Q: What is the target, and where does the binder sit on it?

A: It is the modulator of Rho-dependent transcription termination from Pseudomonadota. The binder, a nanobody, sits on a largely helical patch mixing hydrophobic and acidic side chains, bordered by loops and a short piece of strand.

Q: Here are the starting sequences, numbered sequentially along each chain rather than by an antibody scheme.

Target: MSKSAISCNLHDYVEIACLYHYQVKLTLRDRQTIEGKAIDTLSSANKCEYLLIDTGQKQQIELNQLKKLQVLTPNARFTEVIF

Nanobody: QVQLVESGGGLVQAGGSLRLSCAVSGRTSSIKAVGWFRQAPGKEREFVATIFWRVPFELYADSVKGRFTISRDTAKNMVFLQMNSLKIEDTALYYCAVLTRLRPGGEVRPEDYKYWGQGTQVTVSS

This is the structural model for those sequences.
Amino acid sequence: MSKSAISCNLHDYVEIACLYHYQVKLTLRDRQTIEGKAIDTLSSANKCEYLLIDTGQKQQIELNQLKKLQVLTPNARFTEVIF
Amino acid sequence: QVQLVESGGGLVQAGGSLRLSCAVSGRTSSIKAVGWFRQAPGKEREFVATIFWRVPFELYADSVKGRFTISRDTAKNMVFLQMNSLKIEDTALYYCAVLTRLRPGGEVRPEDYKYWGQGTQVTVSS
């Protein structure tokens, strides 16, 4: 998996989704969609960055695989982010 | 490695206004948010407002919402707190502080803020 980082402001949006435990719908670059609660951001030793999402089980989604994050939680600070 | 200097405090009558400034210097690349906290004598520091550095979000304590406005000028590394309709209970030493890591609930917790200014006194008289 290649080492790449999303822009700092986009990472901050993901961190905010985790901060408020938003229910989100992720659209990945490979056309998959995943719904779940944003839990935390993680970094690997290779400086890859991940979103920990709870879909009924915890999954790690590499941030560079995100195309869109939609917020499903009502009254959230934002409604979607395009990566 | 971040330094903060507050200014703009003073004595003001109830119902009046003040504008506080926070000059941020040093290594600012790690900043996630800049917050204002206040401490009255004999009380714990309490959250007032915070503004995120790279996204357009602000938070306010319920006690100041609608009366206080936080803003930033990131090109000049400045954060401001416009305080309107001041009340006697707003009397406190006001601190600005820098958050370098976001954690759940951390934006309102003083213990999560890494760098602090020395404070500027606001005194509201009747």

What kind of evidence is there?

A: Every structure and outcome here is a computed prediction, not a laboratory measurement. Mutations are all in the nanobody, and each design is built on and compared with the best design so far.

Q: What does E58H do in CDR2?

A: Predicted binding is about the same. Glutamate and histidine both only graze the target's R77, so the charge here seems to matter little. The starting design stays.

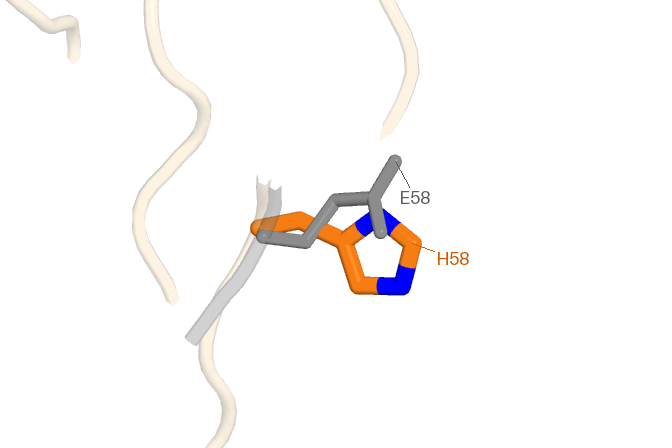
E58H has no target residue near enough to draw; close-ups show the old side chain in gray, the new in orange and target residues in blue. Each close-up shows one of several predicted models, with close polar atoms joined by dashes; only those that persist from model to model count as bonds in the text.

Q: And L59D, next door?

A: It is predicted to strengthen binding. Leucine merely brushes the target's R77, whereas aspartate forms a salt bridge with it. Giving that positive side chain a negative partner probably explains the gain. D59 is carried forward.

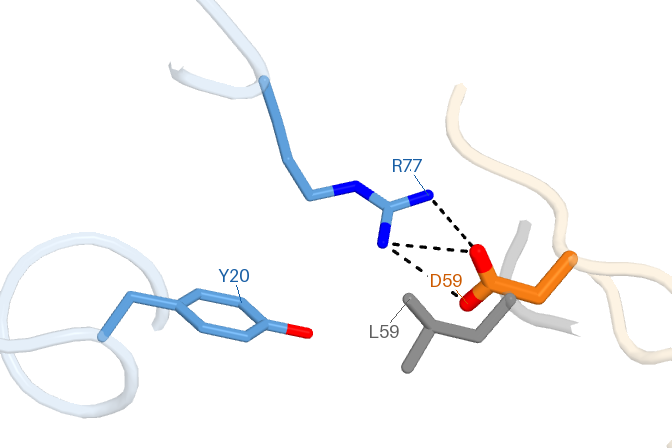
L59D with the target's Y20 and R77.

Q: What about L102I in CDR3?

A: Predicted affinity is lower. Leucine lightly touches the target's E15, I16 and L19, while isoleucine settles against L19 alone. These contacts do not clearly explain the loss. L102 stays.

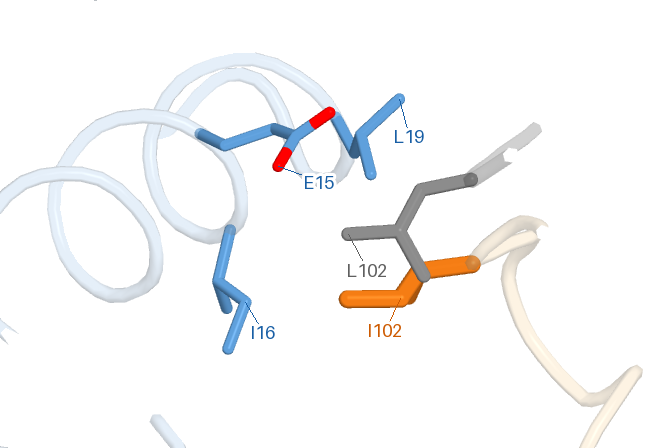
L102I with the target's E15, I16 and L19.

Q: How does G105A, also in CDR3, fare?

A: Predicted binding is much weaker. The glycine has no consistent contact with the target, and with alanine the nanobody cannot be placed reliably. The added methyl group may disturb the loop's shape in this design, but that is a guess. The mutation is dropped.

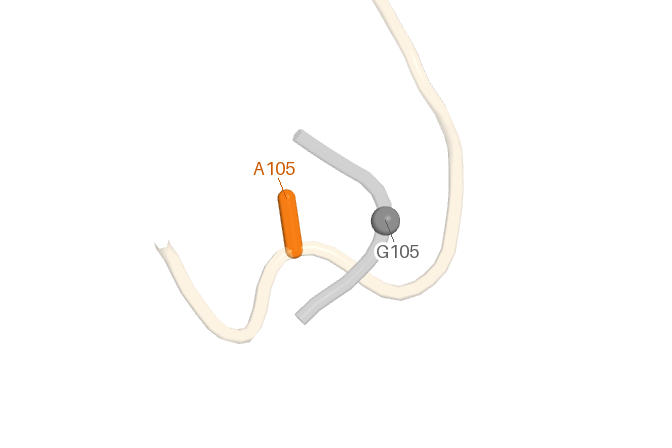
G105A laid onto the earlier design's pose, with no target residue near enough to draw.

Q: What happens with K32H in CDR1?

A: It is predicted to weaken binding greatly. Lysine forms salt bridges with the target's D12 and E15, and with histidine the complex has no dependable pose. Histidine is shorter and mostly uncharged at neutral pH, so it probably cannot serve this acidic pair. K32 stays.

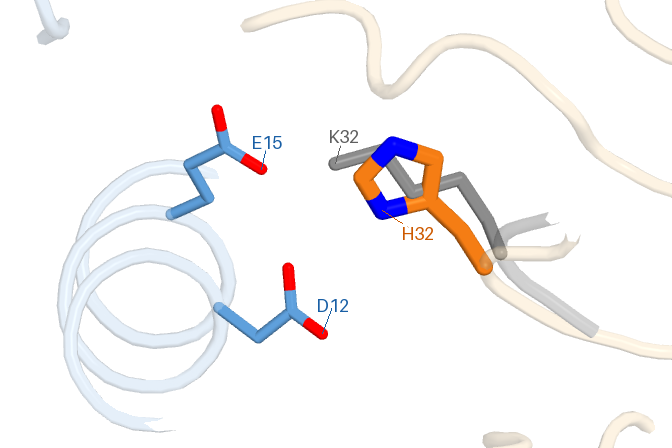
K32H with the target's D12 and E15.

Q: What about F57I in CDR2 together with L102I?

A: Predicted affinity is much higher, and both are carried forward. I57 lies against the same target residues as the phenylalanine: Y13, I16, R77 and F78. I102 now presses on the target's E15, I16 and L19, which leucine only skims.

Elsewhere, the nanobody's V55 reaches the target's N9, its P104 meets D40, and its G106 forms a backbone-to-backbone hydrogen bond with L19, though E58 loses a backbone hydrogen bond to R77. Since L102I alone lowers predicted affinity, the smaller residue at 57 may let the loops seat differently, but F57I is not tested alone.

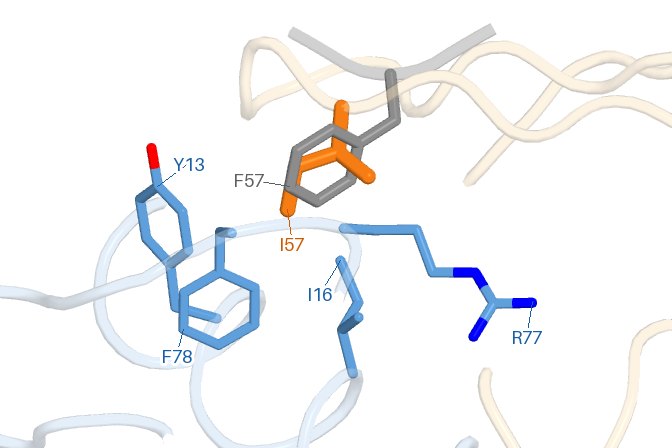
F57I with the target's Y13, I16, R77 and F78.

Q: What does R54Q do in CDR2?

A: Predicted binding is weaker. Arginine rests against the target's C8 and N9 and forms a salt bridge with D12. Neutral glutamine touches N9 and D12 but cannot supply that bridge. The nanobody's K32 also loses its bridge to E15, while I102 gains contact with D12. The acidic patch appears to favor a positive charge, and R54 stays.

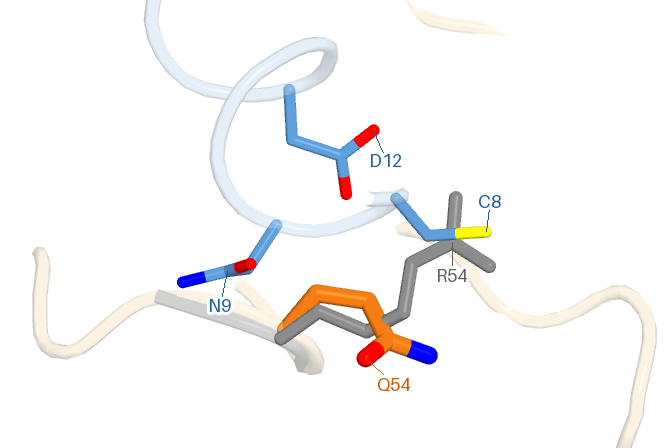
R54Q with the target's C8, N9 and D12.

Q: And E58T with I102L?

A: The pair lowers predicted affinity and is dropped. Position 58 still only grazes the target's R77. Leucine at 102 keeps the target's E15 and L19 but loses I16, and the nanobody's V108 comes away from Y20. Isoleucine may fit better now that I57 is present, although a contribution from E58T cannot be excluded.

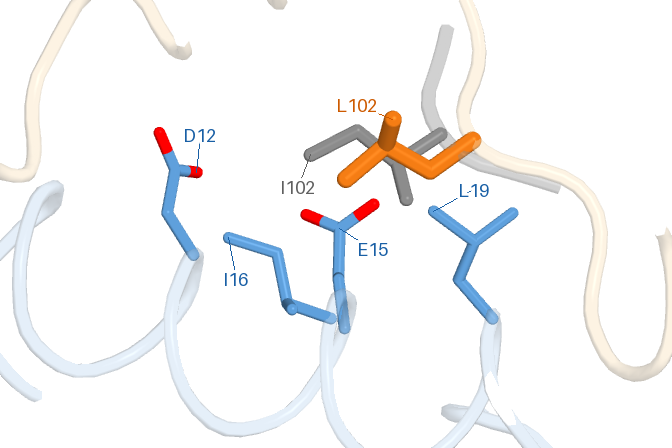
I102L with the target's D12, E15, I16 and L19.

Q: How does D59N fare?

A: Predicted binding is far weaker. In the best design so far, aspartate lies against the target's R77, forms a salt bridge with it and hydrogen bonds to Y20. Asparagine manages only a hydrogen bond to R77. The nanobody's E58 regains its backbone bond to R77, but G106 loses its bond to L19 and V108 leaves Y20. The two side chains are similar in shape, which points to the negative charge as the reason. D59 stays.

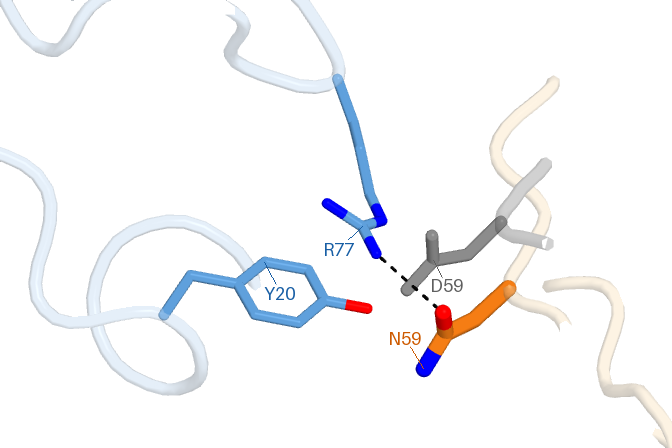
D59N with the target's Y20 and R77.

Q: What does G105A do on the best design so far?

A: Here it is predicted to strengthen binding, and A105 is carried forward. Both residues only brush the target's L19 and H21, but the nanobody's neighboring P104 gains a backbone hydrogen bond to H21. Alanine is less flexible than glycine and may steady the loop in the shape it takes with I57 and I102. The same mutation has the opposite effect without that pair, so context matters.

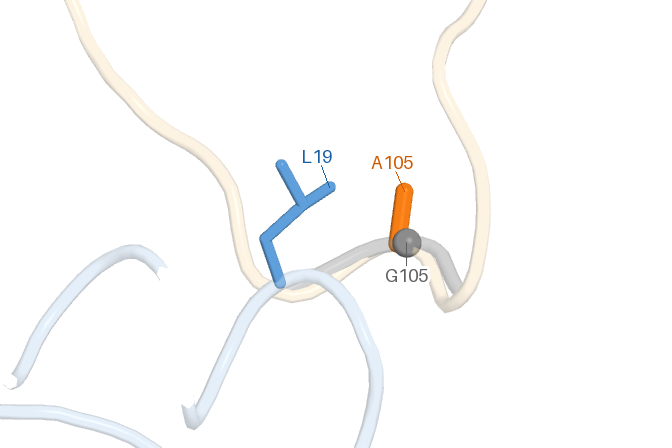
G105A with the target's L19.

Q: What about I57L with R103S in CDR3?

A: Predicted affinity falls sharply, so neither is kept. Leucine retains the target's I16 and R77 but loses the aromatic Y13 and F78. Position 103 only skims L19 either way. The nanobody's D59 loses its hydrogen bond to Y20, and P104 loses C18 and its bond to H21. Leucine's different branching may fit poorly, or serine may alter CDR3; this design cannot separate the two.

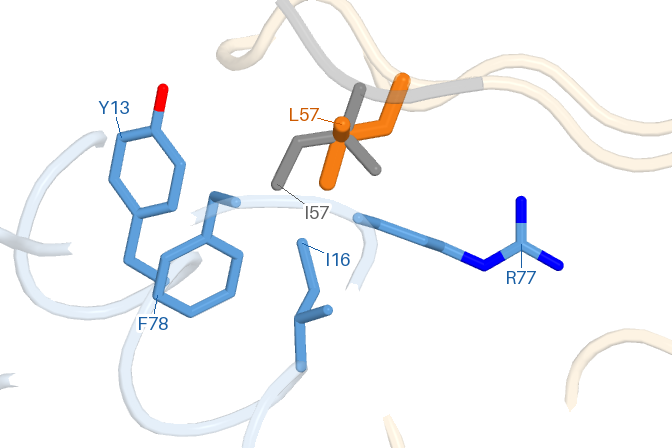
I57L with the target's Y13, I16, R77 and F78.

Q: What does P104E do in CDR3?

A: Predicted binding is much weaker. Proline nestles against the target's C18 and D40, and its backbone hydrogen bonds to H21. Glutamate instead touches H21 and I39 and brings its negative charge close to D40. The nanobody's G106 also loses a bond to H21, and V108 leaves Y20. Charge repulsion and the loss of proline's rigidity probably both contribute. P104 stays.

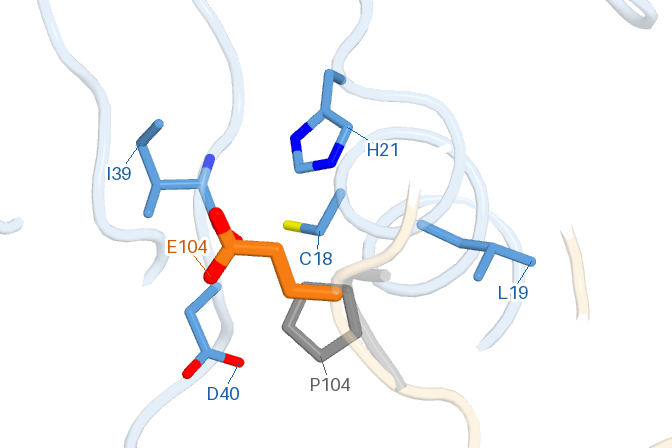
P104E with the target's C18, L19, H21, I39 and D40.

Q: And P56M in CDR2 with G106H in CDR3?

A: Together they are predicted to weaken binding greatly, and both are dropped. Proline at 56 grazes the target's Y13, while methionine finds no lasting contact. Histidine at 106 keeps the backbone bond with the target's L19, but leans against H21 in place of glycine's backbone bond to it.

The nanobody's F52 gains contact with Y20 and A105 gains a backbone bond with L19, yet I57 loses I16, and P104 loses C18 and its bond to H21. Both loops seem to shift, and either mutation could be responsible.

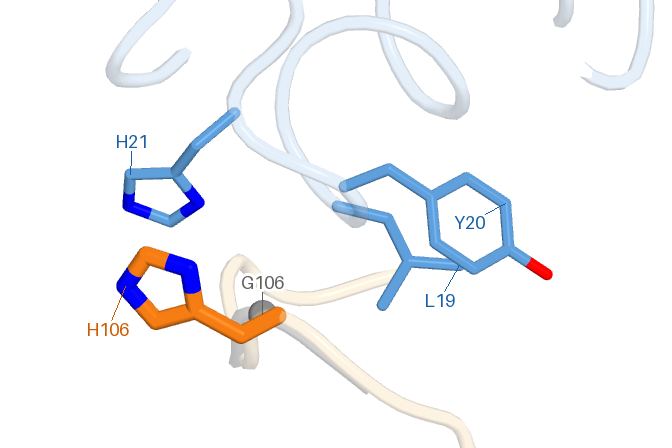
G106H with the target's L19, Y20 and H21.

Q: How do D59L and A105G fare together?

A: Predicted affinity is far lower. Leucine still lies against the target's Y20 and R77, but offers neither the hydrogen bond nor the salt bridge. Glycine at 105 brushes only L19, and the nanobody's P104 loses C18, D40 and its bond to H21. Each mutation undoes an earlier gain, so both plausibly contribute. D59 and A105 stay.

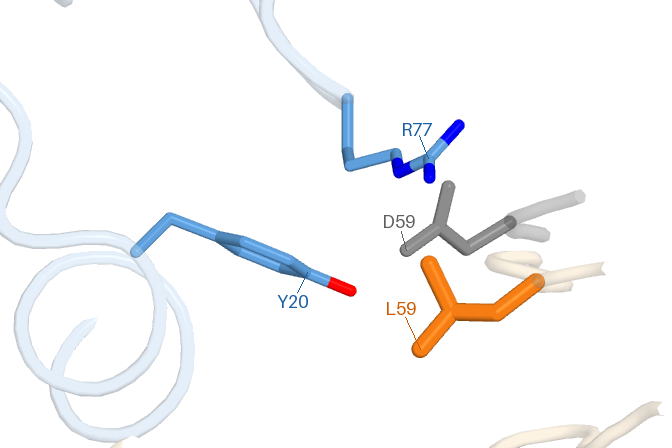
D59L with the target's Y20 and R77.

Q: What about D59L with I102L?

A: Again, predicted binding is much weaker, and neither is kept. L59 touches only the target's R77, without a salt bridge, and L102 holds E15 but loses I16 and L19. The nanobody's F52 also leaves L19, and I57 leaves Y13 and I16. New contacts from its P104 to L19 and E107 to Y20 apparently cannot offset the lost charge pair and hydrophobic packing, though each mutation's share is unknown.

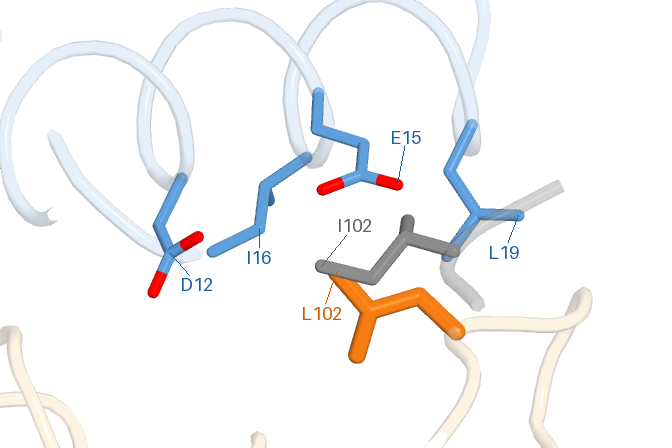
I102L with the target's D12, E15, I16 and L19.

Q: What does A105S do?

A: Predicted affinity is essentially unchanged. Serine, like alanine, only skims the target's L19 and H21. That fits the idea that a small side chain here shapes the loop more than it grips the target. A105 stays.

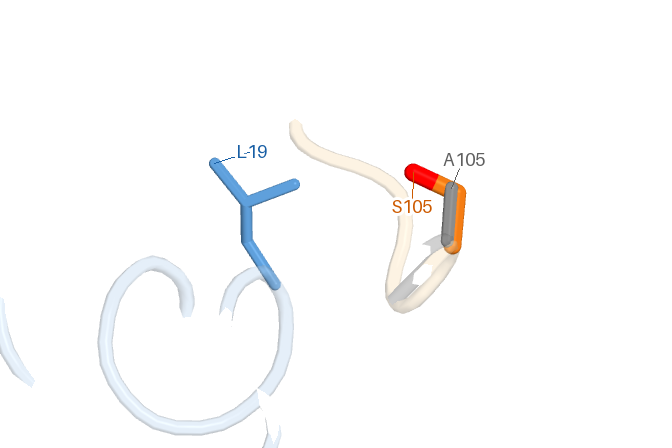
A105S with the target's L19.

Q: And V55M in CDR2?

A: It is predicted to weaken binding. Valine sits against the target's N9 and Y13, and methionine keeps both while reaching D12 and I16. The wider contact does not explain the loss; a long, flexible side chain may be costlier to hold in place or may crowd its neighbors. V55 stays.

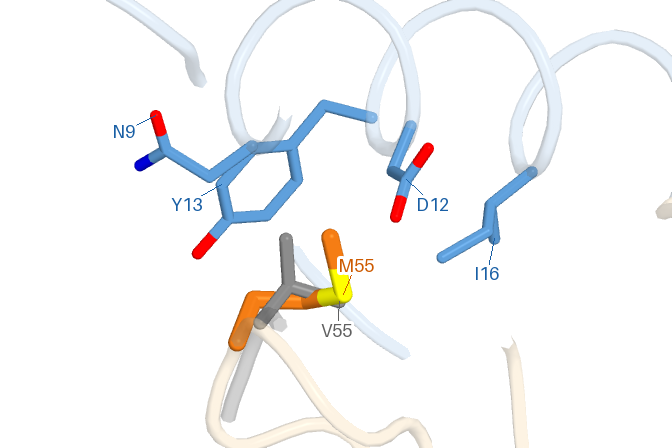
V55M with the target's N9, D12, Y13 and I16.

Q: What does G106H do by itself?

A: Predicted binding is far weaker, so it does not need P56M to cause a large loss. Histidine keeps the backbone bond with the target's L19, rests against H21 and hydrogen bonds to it, while the nanobody's A105 gains a backbone bond with L19. However, P104 again loses C18 and its bond to H21, and V108 leaves Y20. The bulky ring probably displaces the loop that glycine lets lie close. G106 stays.

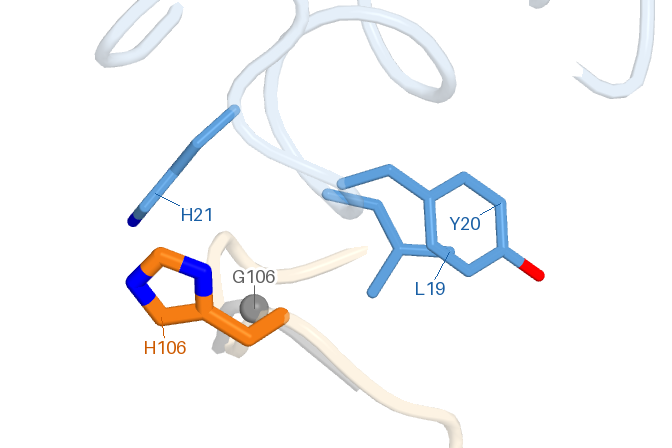
G106H with the target's L19, Y20 and H21.

Q: Which design is best overall?

A: The one carrying F57I, L59D, L102I and G105A. Its predicted binding is much stronger than the starting design's, and its interface is modelled with confidence.

Its sequence is: QVQLVESGGGLVQAGGSLRLSCAVSGRTSSIKAVGWFRQAPGKEREFVATIFWRVPIEDYADSVKGRFTISRDTAKNMVFLQMNSLKIEDTALYYCAVLTRIRPAGEVRPEDYKYWGQGTQVTVSS

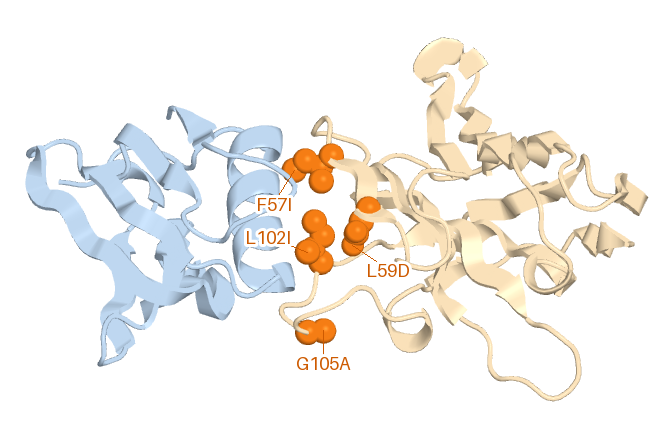
The whole final complex, with the target in pale blue, the nanobody in pale orange and side chains that differ from the start as orange spheres.

Q: What does this target want from a binder?

A: The predictions favor matched charges around a hydrophobic center. The nanobody's positive K32 faces the target's D12 and E15, its R54 faces D12, and its negative D59 pairs with R77 while hydrogen bonding to Y20.

In the center, they favor isoleucine at both 57 and 102, covering the target's Y13, I16, L19 and F78, with compact V55 alongside. The nanobody's F52 and V108 add contact with I16, L19 and Y20, though neither is varied.

In CDR3, they favor proline at 104, alanine or serine at 105 once both isoleucines are present, and glycine at 106, with the loop's backbone bonding to the target's L19 and H21. Position 58 looks tolerant.

They disfavor removing the charge at 32, 54 or 59, placing an acid beside the target's D40, and adding bulk at 55 or 106, even when it brings extra contact.